Scientist: The target is a cupin domain-containing protein from a Betaproteobacteria bacterium.

Target sequence: MSKPKPVRRLVTMDDERGTSRTVEDGPAPDVRTDPARPGFSSTLIWATDRSPARIANRLPAIGDTMAPPPGGSLCRIVALPPDRGRSFIMQKTCTLDFCIVLEGAVTLILDTEEVQLSAGDVVVQRGTRHSWSNRSDRICILAISSHDATEAAHA

Starting minibinder: MSKDLLDNFASALELLADQIGEAEMEDKKGNKISLEHKKNGILYIDILDKKKGKRKKYKIRLR

This is the structural model for those sequences.
């Protein structure tokens, strides 16, 4: 049995009188898994659909997608299992990503180098071509906040 | 084309269906798949079948 570990999500809000309260506290409900990668999961924590963010009573509408809404952001907790020699994907998206290793270890693969990362390390991914590889024998937990971005036209 | 490459292709489609970006993957037999979702709203897919020596290109309008 390979169930993802639930991510506790606590959501706060000021009430109509300006008093701060917890309005949700429980397992984050939107979890994606991958049949090709047993142990992989991606848990949606929150999204915004603009910058500056709008503070409202509900999550903004987002699609069933890995992408932040246009002009917005997306925060996920990713469980990344050992890759067991799986081929990797070199990829990039038009986003600014803050990636934090919460648990375990992971290798960041760039065109020019590979960087070994462990719990507590932070990556600012500036729309760069990369891959993540868990070459260890343990699960790696990443927090990833992705922000819709623009970039200069390529030459 | 290996199962590994096809699984990666599916993951790349999920990543790029709704955002600008690119992905590139290769298996150990030399088969390659490249995807690019460009600002013009088109997803370009380039598939190289090394054994057959054939390359197939697809354009999918997403926006």
């Amino acid at each position: 049995m390979s169930k993802p570990k639930p991510v506790r999500r606590l959501v706060t809000m000021d009430d109509e009188r300006g008093t701060s309260r917890t309005v949700e506290d429980g397992p984050a409900p939107d979890v994606r898994t991958d049949p090709a990668r047993p142990g992989f999961s991606s848990t949606l924590i929150w999204a915004t659909d603009r910058s500056p963010a709008r503070i409202a009573n509900r999550l903004p509408a987002i699609g069933d997608t890995m992408a932040p809404p246009p002009g917005g952001s997306l925060c996920r907790i990713v469980a990344l299992p050992p890759d067991r020699g799986r081929s990797f994907i070199m990829q990039k998206t038009c986003t600014l990503d803050f990636c934090i290793v919460l648990e375990g270890a992971v290798t960041l693969i760039l065109d020019t180098e590979e960087v070994q990362l462990s719990a507590g390390d932070v990556v600012v991914q500036r729309g760069t071509r990369h891959s993540w590889s868990n070459r260890s024998d343990r699960i790696c937990i990443l927090a990833i906040s992705s922000h819709d971005a623009t970039e200069a036209a390529h030459a | 084309m290996s199962k590994d490459l096809l699984d990666n292709f599916a993951s790349a489609l999920e990543l790029l269906a709704d955002q600008i970006g690119e992905a590139e993957m290769e298996d150990k037999k030399g088969n390659k798949i490249s995807l690019e979702h460009k600002k013009n709203g088109i997803l370009y897919i380039d598939i190289l079948d090394k054994k057959k020596g054939k390359r197939k290109k697809y354009k999918i309008r997403l926006r």

Colleague: Every structure here, and every gain, loss or tie, is computed rather than measured.

Scientist: Take Q19E, G21T and E24K together. Binder Q19 rests against target A67 and T93, and G21 grazes target K92 and T93. E24 pairs its backbone with target M90 and forms a salt bridge to R129. Would these substitutions be predicted to mature affinity?

Colleague: No, predicted affinity erodes sharply, and no reliable binding pose emerges. Lysine facing target R129 could turn attraction into repulsion, but any of the three might be responsible. The starting design remains the parent sequence, the one we build on and compare against.

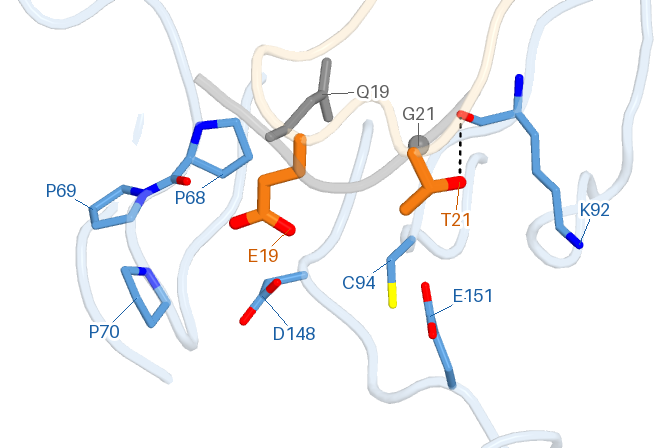
Q19E and G21T near target P68, K92 and C94, with old side chains gray, new ones orange and target residues blue. Throughout, dashed lines are the polar contacts of just the one model drawn; the discussion ignores those that don't recur across predictions.

Scientist: Next come Q19E, E22S and E24Q. The added site, binder E22, lies against target K92 and pairs with its backbone. Does this variant gain or lose predicted affinity?

Colleague: It loses affinity in the prediction. The backbone bonds survive and E19 keeps glutamine's neighbors, but S22 gives up the side-chain contact with K92, and Q24 only hydrogen-bonds to R129. Removing two acids beside basic target residues may outweigh a new salt bridge from binder D18 to target R32.

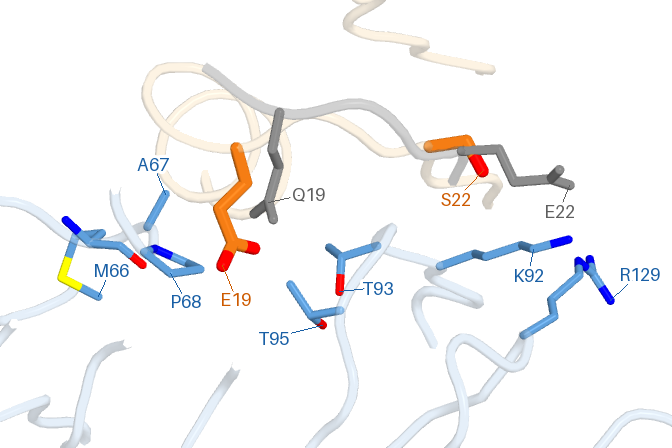
Q19E and E22S with target A67, K92, T93 and R129.

Scientist: I'm deciding whether to order Q19F, replacing the loop glutamine beside target A67 and T93. Is it expected to bind better or worse?

Colleague: Better; predicted binding improves, and this becomes the parent sequence. F19 keeps both contacts and adds target M66 and T95, so the ring probably fills a fairly nonpolar patch more completely. Binder S11 also gains a hydrogen bond to target R86, while D18 engages target R32 and the M66 backbone.

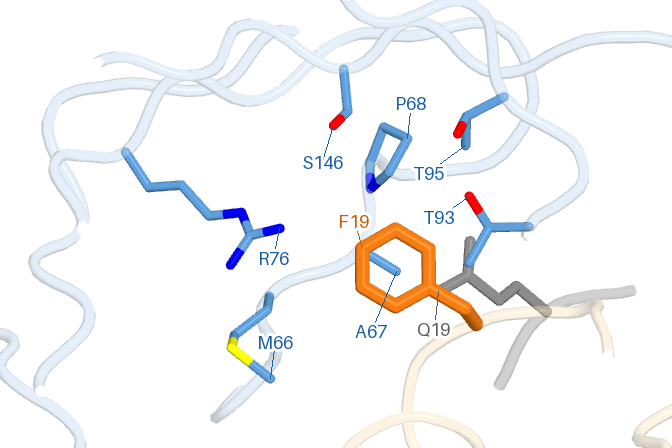
Q19F among target M66, A67, T93 and T95.

Scientist: Is E22Y, replacing the strand glutamate against target K92, a weaker or stronger partner in the model?

Colleague: Weaker, it appears. Tyrosine keeps the backbone bond but loses the side-chain contact, as serine does. A flexible acid probably suits the neighboring lysine better.

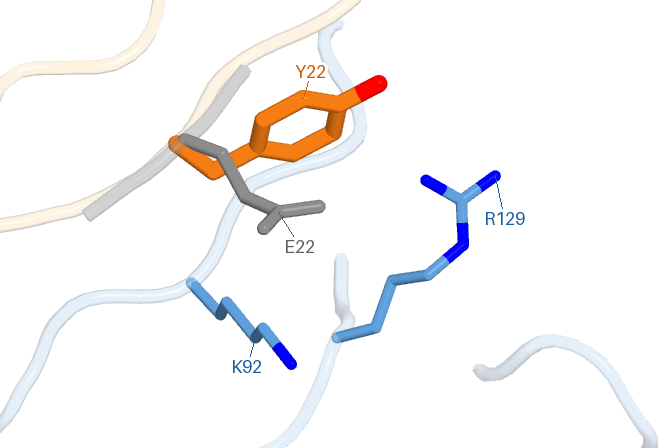
E22Y beside target K92 and R129.

Scientist: F19Y adds a hydroxyl to the ring nestled among target M66, A67, T93 and T95. Would that count as affinity-maturing in the predictions?

Colleague: No, computed affinity falls steeply. Y19 keeps those neighbors, adds target P68 and hydrogen-bonds to the M66 backbone, so the contacts don't explain it. Perhaps the hydroxyl crowds the site or costs too much to strip of water.

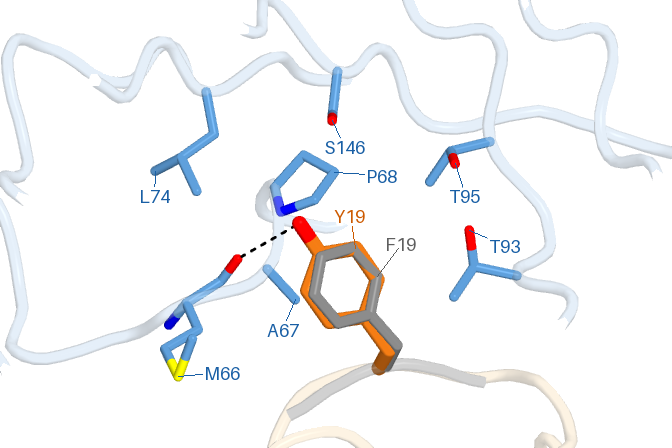
F19Y among target M66, A67, P68, T93 and T95.

Scientist: Binder K39, in a loop, only brushes target C94, A149 and T150. Tell me whether K39R gains or loses modelled affinity.

Colleague: Neither; predicted affinity is about unchanged, so the parent sequence still carries only Q19F. Arginine forms a salt bridge with target D148 and a hydrogen bond to the A149 backbone. Competition from water may leave these bonds worth little.

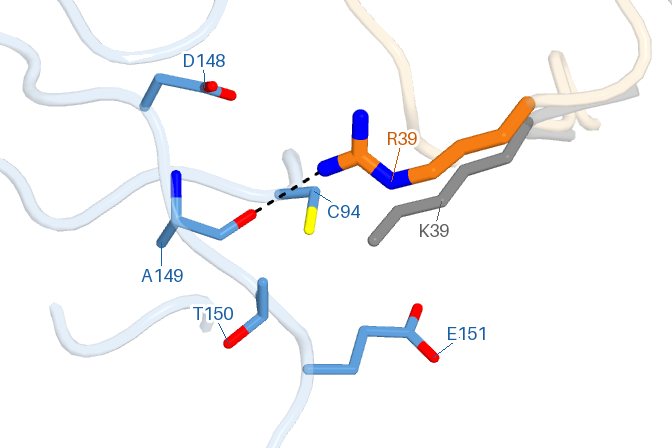
K39R near target D148, A149 and T150.

Scientist: Suppose I order S11Q, E22D and E24D together. Helix residue S11 hydrogen-bonds to target D34 and R86, while the glutamates pair with target K92 and M90, E24 also bridging to R129. Is predicted binding better or worse?

Colleague: Worse; it drops. Both aspartates keep the glutamates' contacts. Q11 retains R86 and reaches target R37 and I89, but loses D34. That exchange could be the cost, though the shorter acids can't be excluded.

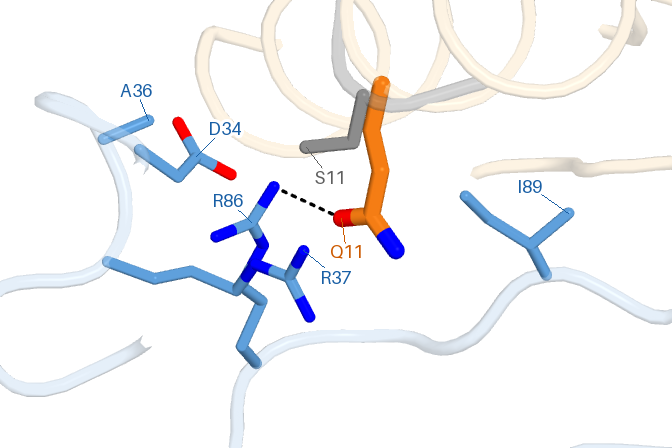
S11Q with target D34, R37, R86 and I89.

Scientist: Strand residue E26 just skims target S87. Is E26N predicted to be a weaker or stronger partner?

Colleague: Apparently neither, and the parent sequence stays. Asparagine is just as marginal there, which suggests this side chain matters little. Binder D4 loses its hydrogen bonds to S87 without an evident penalty.

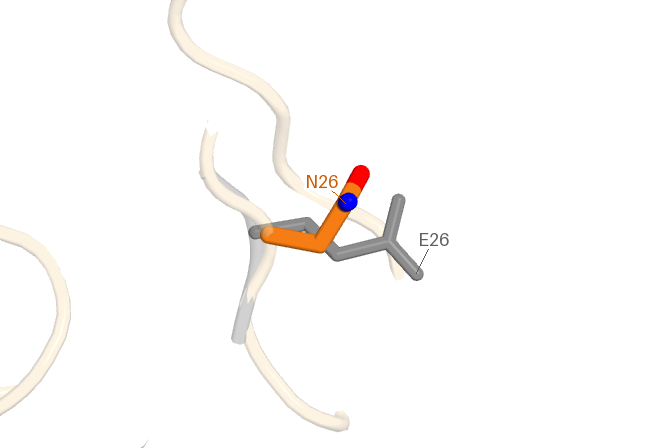
E26N, with no target residue close enough to be drawn.

Scientist: F19S removes the ring lying against target M66, A67, T93 and T95. Would the model call that affinity-maturing?

Colleague: No, it erodes predicted affinity. Serine reaches only T93, probably leaving the patch underfilled. Binder L15 picks up a contact with T93, but S11 loses its bond to target R86.

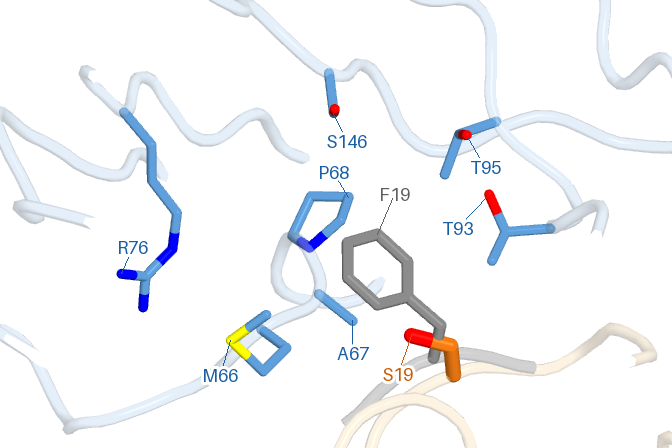
F19S with target M66, A67, T93 and T95.

Scientist: Now S11W, D18V and K39T. Binder S11 bonds to target D34 and R86, D18 engages target R32 and the M66 backbone, and K39 makes only glancing contacts. Is computed affinity gained or lost?

Colleague: It is lost. W11 lies against target R32, D34, F40 and M66, V18 meets A67, and T39 has no lasting contact. Binder F19 adds target P68, and E22 bridges to R129. Still, the helix trades several polar bonds for nonpolar bulk, a plausible cost that can't be assigned to one substitution.

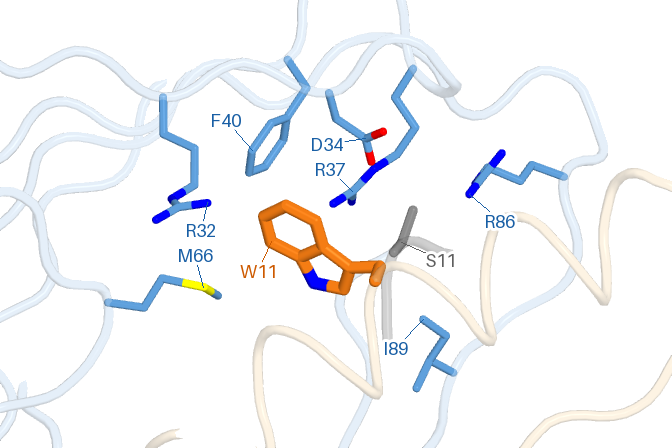
S11W among target R32, D34, F40 and M66.

Scientist: What about ordering A23I? That strand alanine lightly touches target I89, M90 and Q91. Should I expect better or worse binding?

Colleague: Much worse, by prediction. Isoleucine presses against I89 and Q91, while binder L15 loses its contact with Q91. The branched side chain may be wedging into space that the helix needs.

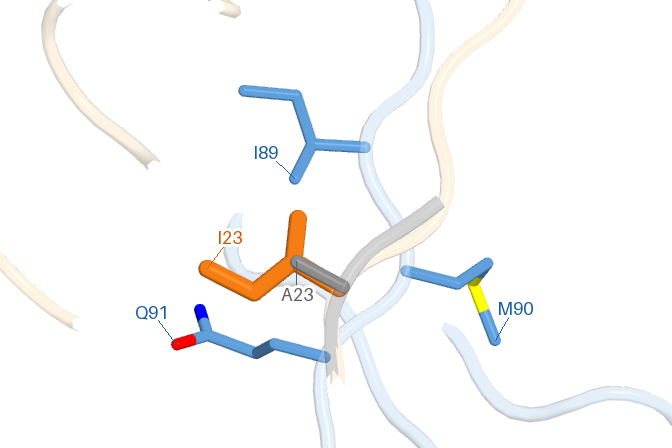
A23I facing target I89, M90 and Q91.

Scientist: Helix residue N8 hydrogen-bonds to target R86 and to both the side chain and backbone of S87, and it leans on I89. Is N8S a weaker or stronger modelled partner?

Colleague: Weaker, it appears. Serine keeps the S87 backbone bond and the I89 contact but loses the other bonds. It probably lacks the reach of asparagine's amide, which can donate and accept at several points.

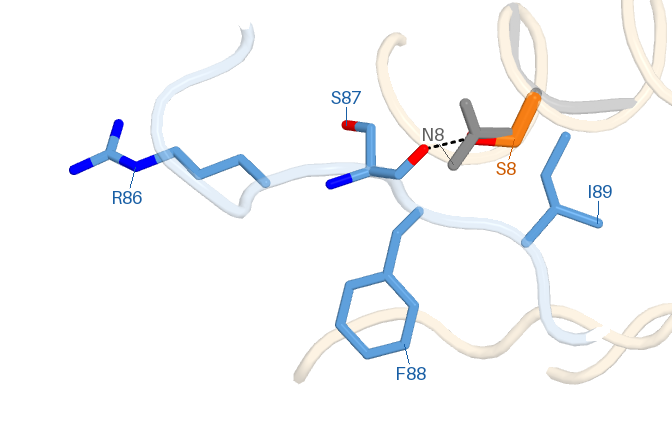
N8S beside target R86, S87 and I89.

Scientist: Consider D4E, D7E and F19Y. Binder D4 bridges to target R86 and hydrogen-bonds to S87, D7 contacts target A36 and R86, and F19 occupies the patch by M66. Is the combination predicted to mature affinity?

Colleague: No, it erodes heavily in the prediction. The R86 salt bridge shifts from position 4 to E7, and binder S11 loses its R86 bond. Y19 bonds to target R76 and the M66 backbone. Since F19Y alone fares very poorly, it may suffice to explain this, leaving the longer acids unresolved.

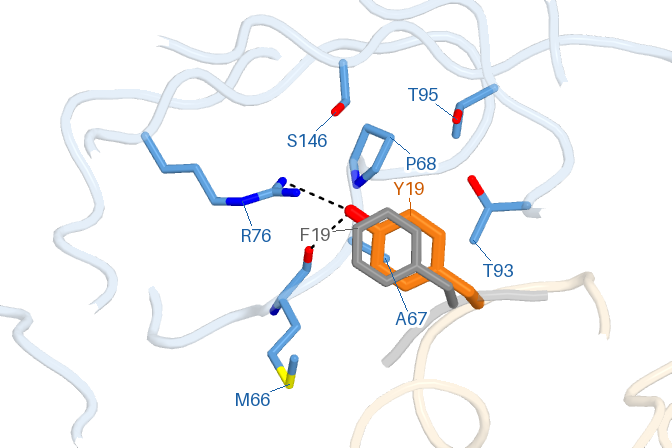
F19Y with target M66, P68, R76 and T95.

Scientist: Helix residue L15 sits against target Q91. Does L15Q gain or lose predicted affinity?

Colleague: It loses affinity in the model. Glutamine makes only faint contact with target M66, R76 and Q91. It seems to give up leucine's nonpolar fit without earning a hydrogen bond in return.

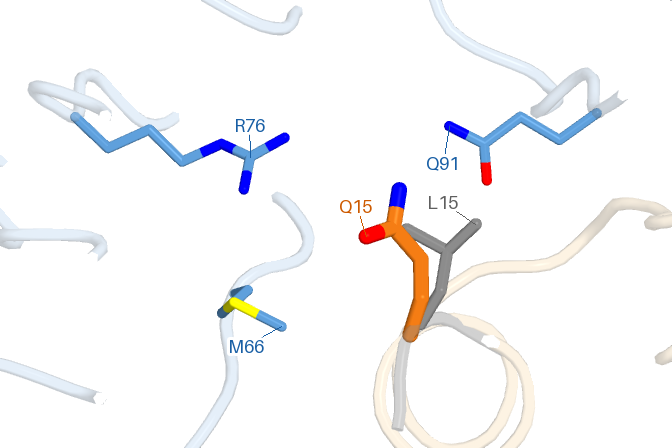
L15Q near target M66, R76 and Q91.

Scientist: I'm weighing an order for D4Y, replacing the aspartate that holds target R86 and S87. Is predicted binding better or worse?

Colleague: Far worse. Tyrosine merely rests on S87, without the salt bridge or hydrogen bonds. Binder N8 also loses its bonds to S87, and E14 ends up near the like-charged target D34. The ring probably disrupts the polar network at this end of the helix.

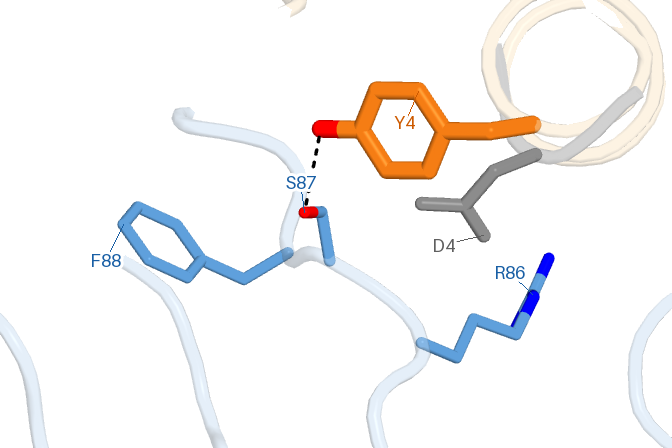
D4Y beside target R86, S87 and F88.

Scientist: Take E14Q, E24D and K39R. Binder E14 bridges to target R32, E24 pairs with target M90 and bridges to R129, and K39 skims the area around A149. Is this variant a weaker or stronger predicted partner?

Colleague: Stronger, it appears, and all three substitutions enter the parent sequence. Q14 lies along R32 and hydrogen-bonds to the target T33 backbone. D24 preserves both interactions, and R39 engages target D148 and the A149 backbone. Since K39R alone is neutral and E24D adds no contact, E14Q is a tempting explanation, perhaps by removing an acid near target D34. No variant isolates it, though.

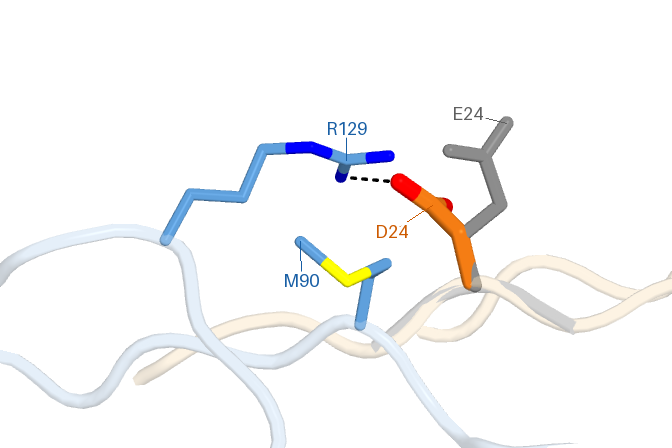
E24D with target M90 and R129.

Scientist: Which design comes out best overall?

Colleague: That one, carrying E14Q, Q19F, E24D and K39R. It is predicted to bind far better than the starting design, with a confidently modelled interface.

Final sequence: MSKDLLDNFASALQLLADFIGEADMEDKKGNKISLEHKRNGILYIDILDKKKGKRKKYKIRLR

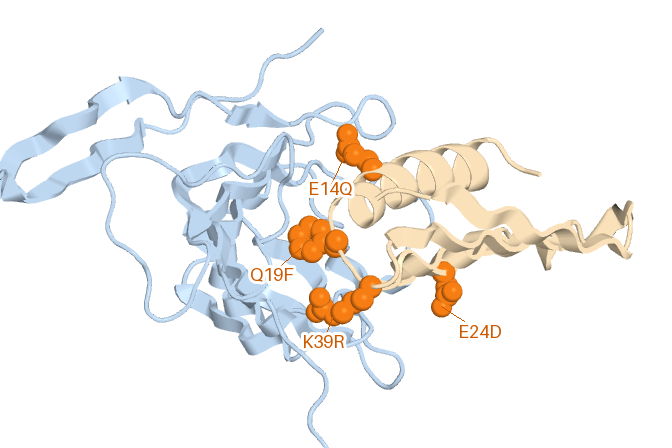
The final complex, with the target pale blue, the binder pale orange and side chains that differ from the start as orange spheres.

Scientist: So what does this target want from a binder?

Colleague: The predictions favor backbone pairing from binder positions 20, 22 and 24 to target C94, K92 and M90, with glutamate at 22, a small residue at 23 and an acid at 24 facing R129. They favor phenylalanine at 19, in the patch around target M66, A67, T93 and T95, and leucine at 15 against Q91.

Along the helix, they favor binder D4 and N8 for target R86 and S87. S11 and D18 also look worth keeping, although they change only in combinations. Q14 and R39 belong to the best combination, while position 26 tolerates asparagine.

They argue against tyrosine at 4, 19 or 22, serine at 8 or 19, glutamine at 15, isoleucine at 23 and probably a positive charge at 24. Extra contacts alone are a poor guide, since several variants add them and still lose predicted affinity.